Target, bacterial 7,8-dihydroneopterin aldolase: MKGIIEINGLRLFARHGVFEEERINGNTFELTVHLCYPIENAMQSDNVADTLNYAEAIEIIRKEMEIPSRLLEHVVGRIHSALLAAYPAIISGSIKLTKLNPPIHADIDGTAVRIEW

Starting minibinder, 73 residues: SREEIDAKIRILEAILEIFDRLFEELERRYEEALRESGGGGAEEIRREYERILYYLANAYQPVAKKRRALRRQ

Structure prediction before any mutation:
Amino acid sequence: MKGIIEINGLRLFARHGVFEEERINGNTFELTVHLCYPIENAMQSDNVADTLNYAEAIEIIRKEMEIPSRLLEHVVGRIHSALLAAYPAIISGSIKLTKLNPPIHADIDGTAVRIEW
Amino acid sequence: SREEIDAKIRILEAILEIFDRLFEELERRYEEALRESGGGGAEEIRREYERILYYLANAYQPVAKKRRALRRQ
Repeated sequence: MKGIIEINGLRLFARHGVFEEERINGNTFELTVHLCYPIENAMQSDNVADTLNYAEAIEIIRKEMEIPSRLLEHVVGRIHSALLAAYPAIISGSIKLTKLNPPIHADIDGTAVRIEW
Repeated sequence: SREEIDAKIRILEAILEIFDRLFEELERRYEEALRESGGGGAEEIRREYERILYYLANAYQPVAKKRRALRRQ
């Protein structure tokens, strides 16, 4: 049996952006990550070692978000690679990274990059 | 009251219109500076434009957000 493990609305301060000032001053970002993972063993064992530990996944995400990039695509790529390296049993998933209150002349809630695999 | 909310929205919209004019003027001045330089110093001119644009857009965003929030009421 497969399950979807979700990290919804993770708010992080980070320094990604094309503007130099964004990398100096930072912005608030929001991540939503959905990971299809084999959870059947954990359903039986009640053992965190038999599943993807979302607390550890959040820490992986935090570490990658601490490294500034110009492009959100670059950041999402690093997060994707780091999660798969830590949890090779991930079957598929999605990552959405949103920059809240982007410094742009437009009336928008944010800008985002979303990948699916 | 609905009258008070509507009055606040009108003030915020007036401020956003001022921002719109400032963005347009900034772009015009940037293009003029590039033309007058004849290409010399273009990187420095672009960097100054980007710096001003960043702060102008960063100031614009909370005003736009507040107007959106009031309209949802």

The site spans two stretches of the target: F19 with the acidic helical patch from E20 to N25, and a loop from N101 to D109. The binder lays its second helix across both, while its first helix reaches target H105.

All structures and binding effects here are computed, and none is measured. Each variant is built on the running best and compared with it. Mutations always refer to the binder.

Binder A57 rests against target P103 and I104. What is the expected affinity change for the A57Y variant? A decrease. Tyrosine also reaches target F19 and H105, but binder L53 loses its contact with F19. The ring may crowd a spot where the helix lies close to the target.

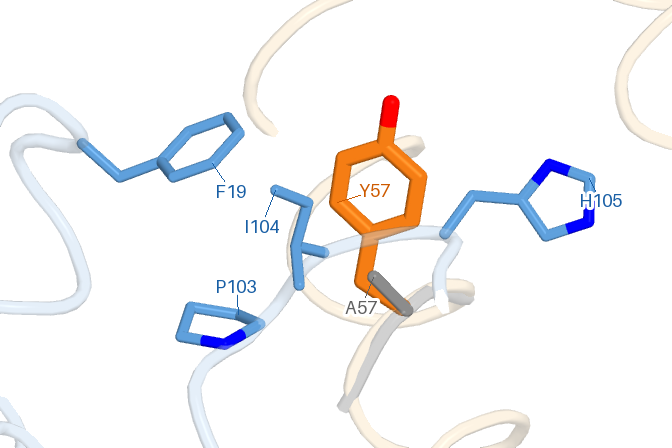
A57Y beside target F19, P103, I104 and H105, with the old side chain gray, the new one orange and target residues blue. Here and below, any dashes link polar atoms that lie close in one sampled model; the text follows the consensus of the predictions, so the two can differ.

Binder R51 lies against target E21. Does predicted binding rise after R51K? No, it stays flat, and the starting design stands. Lysine keeps the contact and the positive charge, which probably makes it a fair substitute. Binder Q61 also picks up target N101.

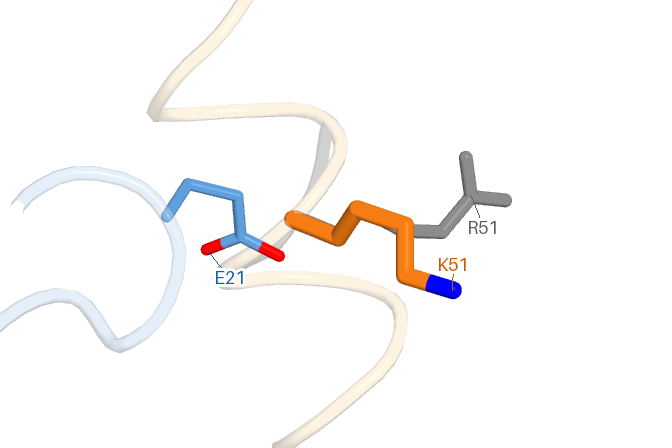
R51K beside target E21.

Binder A57 touches target P103 and I104, while binder N58 only grazes P103. A57W with N58V: keep or toss? Toss; predicted binding worsens sharply, and no reliable bound arrangement emerges. Crowding by tryptophan would fit the tyrosine result, though valine, a poor helix former, may contribute.

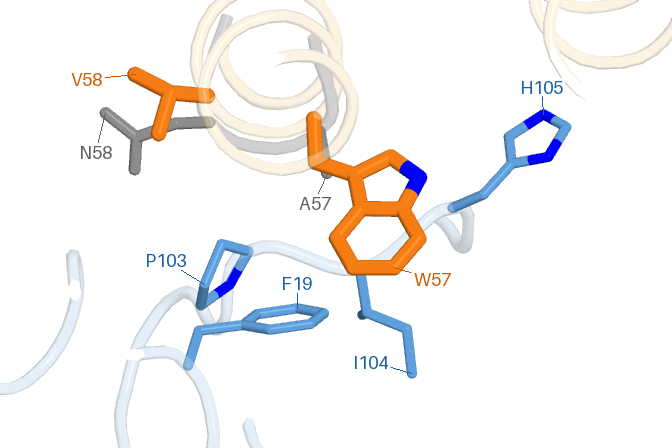
A57W and N58V with target F19, P103, I104 and H105.

Binder E24 and P62 make no lasting contact with the target. What do E24D and P62K do to the modelled strength of the complex? They strengthen it greatly, and this variant becomes the running best. Neither new residue holds the target, but binder Q61 gains contact with target N101 and a hydrogen bond to the target P102 backbone, and binder A64 meets target D107. Removing proline may let the second helix sit better, though the two mutations are not tested separately.

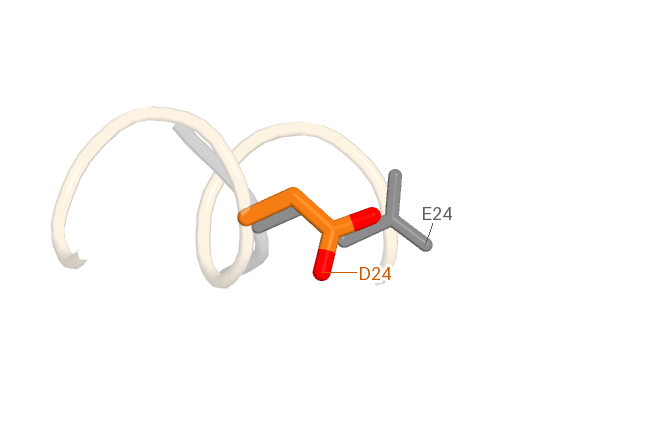
E24D, with no target residue near enough to draw.

Binder F23 leans on target H105, and binder Y55 on target E21. What affinity change is expected from F23N with Y55Q? A large decrease. N23 still touches target H105, but Q55 lets go. Binder D20 also stops packing against target H105, and binder R51 against target E21. Losing either aromatic ring could loosen the neighboring side chains.

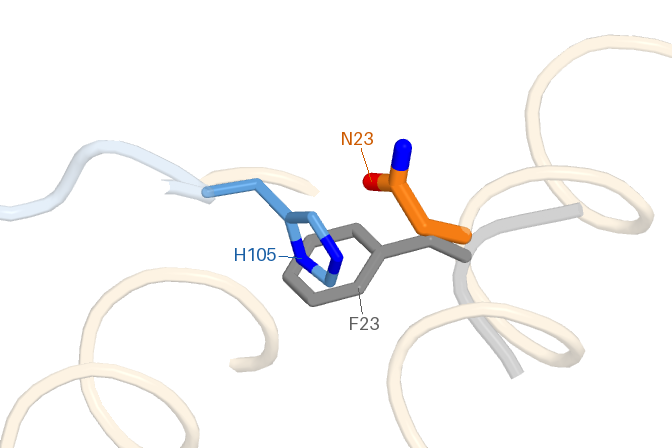
F23N beside target H105.

Binder A57 sits against target P103 and I104. Does computed binding rise after A57S? No, it stays level, so alanine remains. Serine keeps both contacts, suggesting that small size matters more here than polarity.

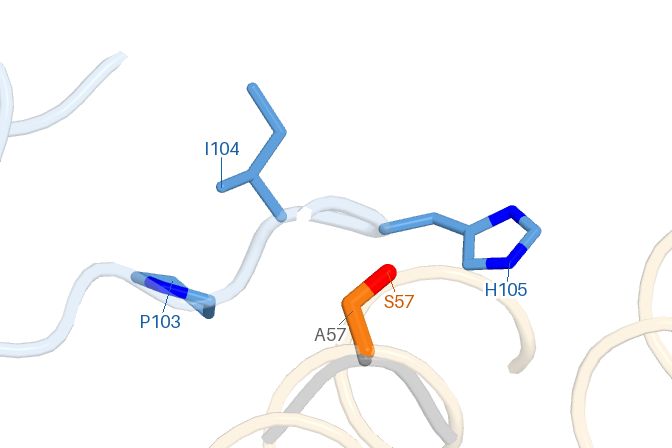
A57S with target P103, I104 and H105.

Binder F23 touches target H105, and binder A57 touches target P103 and I104. F23L with A57S: keep or toss? Either; predicted binding is about the same, and the running best stands. Those contacts survive, and binder N58 settles against target P103. Leucine apparently supplies enough nonpolar surface to replace the ring.

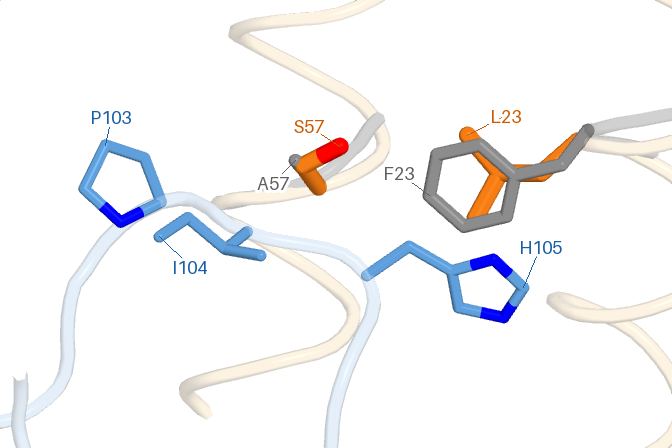
F23L and A57S with target P103, I104 and H105.

Binder R72 forms a salt bridge with target D109. What does R72Y do to the predicted strength of the complex? It weakens it severely, and the binder can no longer be placed with confidence. Neutral tyrosine cannot replace the charge pair, which likely secures this end of the helix.

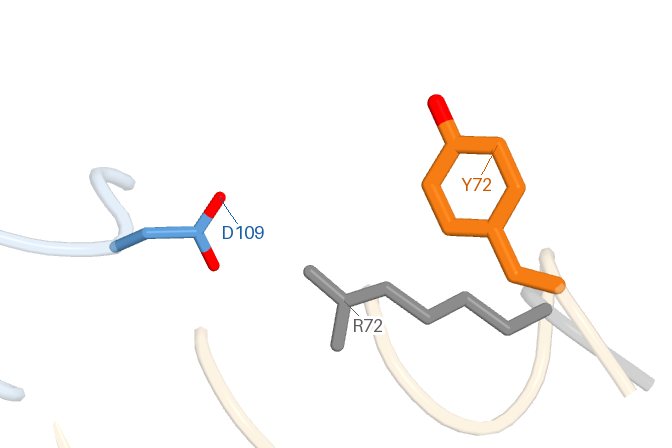
R72Y near target D109, with the variant laid onto the earlier design's pose.

Binder E13 has no stable target contact, while binder R51 now both touches target E21 and forms a salt bridge with it. What is the expected affinity change for E13S with R51K? An increase, and both join the running best. K51 touches target E21 without the bridge, and S13 stays off the interface, so the contacts do not explain the gain. R51K alone is neutral in the starting design, which points tentatively to E13S.

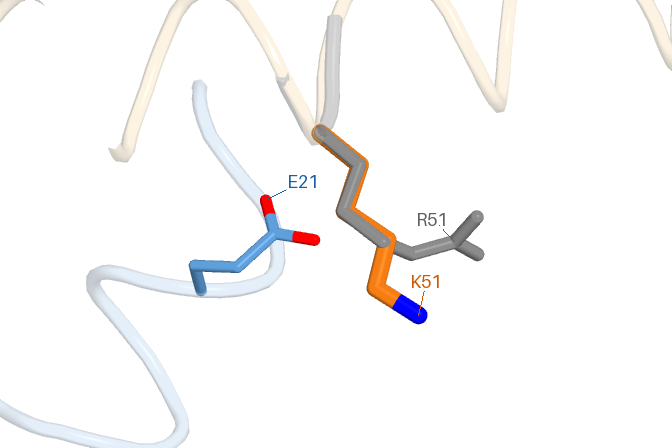
R51K next to target E21.

Binder D20 hydrogen-bonds to target H105. Binder R68 forms salt bridges with target D107 and D109, and hydrogen bonds with target N101 and the I108 backbone. Does predicted binding rise after D20N with R68E? No, it falls steeply, leaving no dependable model of the complex. Glutamate is probably repelled by the two target aspartates, although D20N may share the blame.

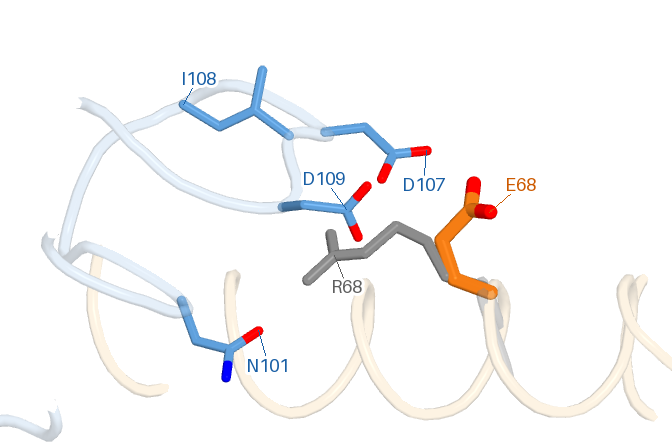
R68E near target N101, D107, I108 and D109, with the variant laid onto the earlier design's pose.

Binder D20 bonds to target H105, while binder Y54 nestles among target F19, E21, E22 and P103 and hydrogen-bonds to target N25. D20Q with Y54H: keep or toss? Toss; computed binding is far worse, and the binder's placement becomes uncertain. Histidine may be too short to link both stretches of the site, and glutamine may disturb the bond to target H105.

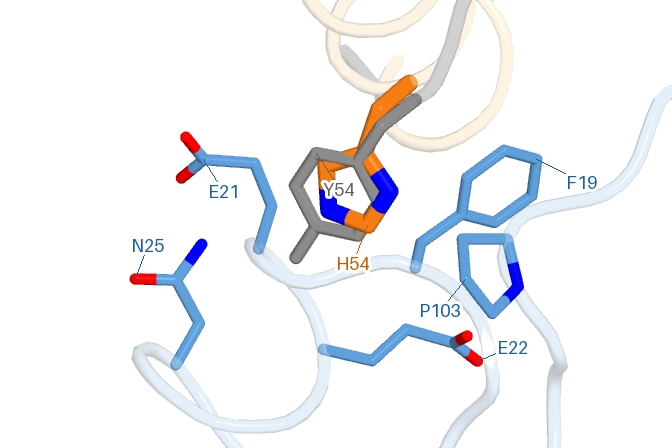
Y54H with target F19, E21, E22, N25 and P103.

Binder L22, on the first helix, has no persistent contact with the target. What does L22K do to the modelled strength of the complex? It strengthens it, and the mutation is carried forward. Lysine makes no lasting contact either, so the interface offers no direct explanation. Extra positive charge might suit this acidic site.

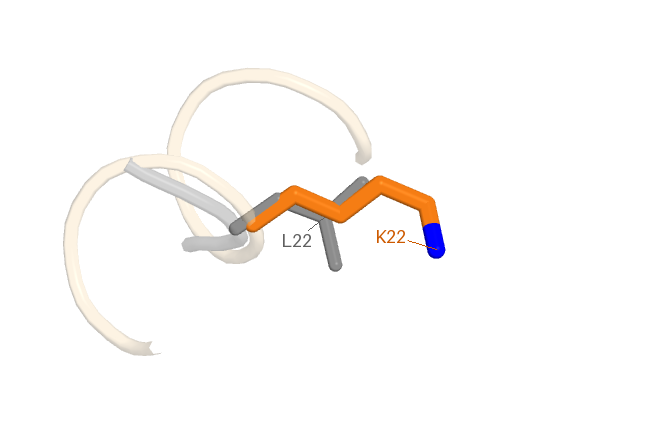
L22K, with no target residue close enough to show.

Binder E50 lies against target F19, and binder Y55 against target E21. What affinity change is expected from E50R with Y55R? None to speak of, so neither is adopted. R50 only brushes target F19, and both R55 and binder K51 lack contact with target E21. These contacts may be dispensable, or the added positive charge may offset their loss.

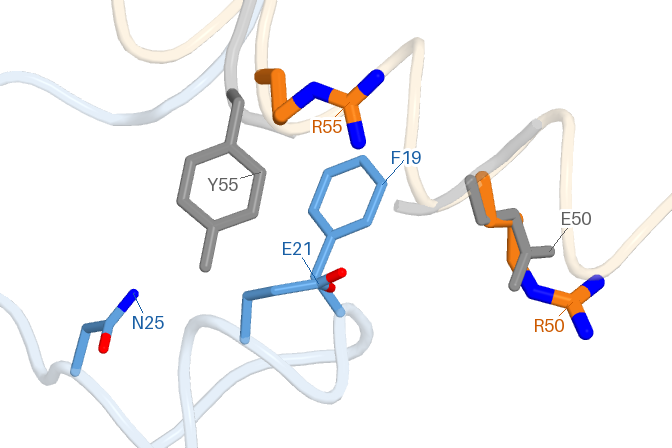
E50R and Y55R with target F19, E21 and N25.

Binder Y60 covers target H105 and A106. Does predicted binding rise after Y60T? No, it drops sharply. Threonine scarcely reaches target H105, binder Q61 loses its bond to the target I104 backbone, and binder R68 stops packing against target I108. The large ring seems to support the neighboring contacts along the loop.

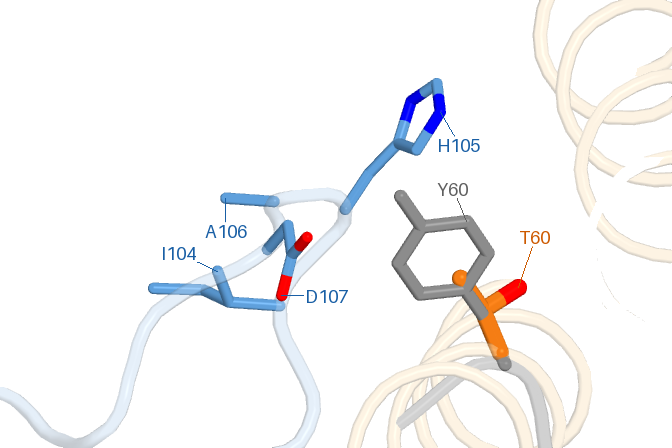
Y60T with target I104, H105, A106 and D107.

Binder R47 pairs with target E20 and E21, and binder R68 engages target N101 and D107 through D109. R47Y with R68Y: keep or toss? Toss; expected binding worsens greatly. Y47 hydrogen-bonds to target E20, but Y68 finds no steady partner. Binder Q61 loses target N101 and P102, and binder R72 loses its bridge to target D109. Removing positive charge opposite both acidic patches is the likely cause, with each mutation's share unknown.

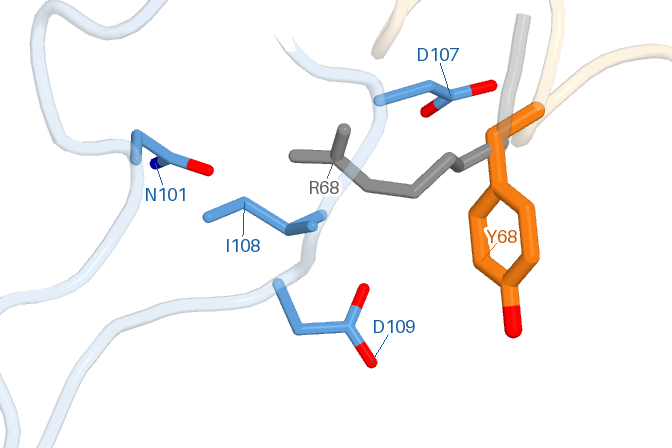
R68Y with target N101, D107, I108 and D109.

Binder A57 meets target P103 and I104, and binder Y60 meets target H105 and A106. What do A57S and Y60F do to the predicted strength of the complex? Nothing notable, and the running best stands. Both positions keep their contacts, suggesting that position 60 needs the ring more than the hydroxyl.

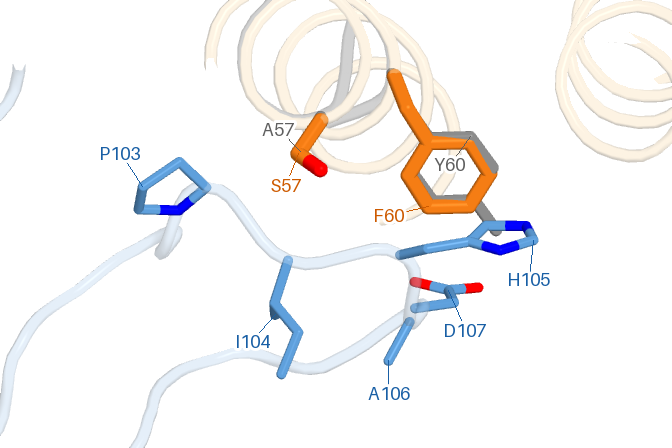
Y60F and A57S with target P103, I104, H105, A106 and D107.

The overall best design carries E13S, L22K, E24D, R51K and P62K. Its interface is modelled with confidence, and it is predicted to bind far better than the start.

Final design: SREEIDAKIRILSAILEIFDRKFDELERRYEEALRESGGGGAEEIRREYEKILYYLANAYQKVAKKRRALRRQ

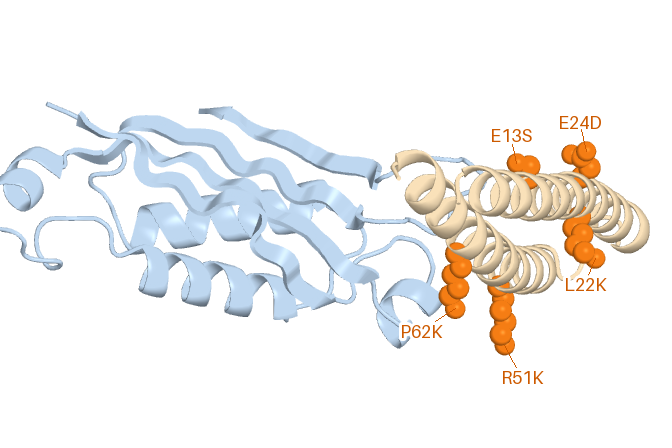
The whole final complex, with the target pale blue, the binder pale orange and side chains that differ from the start as orange spheres.

The predictions favor a binder that meets both acidic patches with positive charge: R47 opposite target E20 and E21, and R67, R68 and R72 opposite target D107 and D109. Of these arginines, only R72 is tested alone. Between the patches, binder Y54 links the two stretches of the site, and binder Q61, never mutated, hydrogen-bonds to the loop's backbone. Along target P103 to A106, the favored binder has a small residue at 57, an aromatic ring at 60, phenylalanine or leucine at 23, and a retained aspartate at 20. Positions 50, 51 and 55 appear more forgiving.

The predictions argue against bulk at binder position 57, a small side chain at 60, and neutral or acidic replacements for the arginines facing target D109. They also reward looking beyond the interface: every predicted gain includes a mutation at a position without steady target contact, and each leaves the binder's net charge more positive, although added charge does not always help.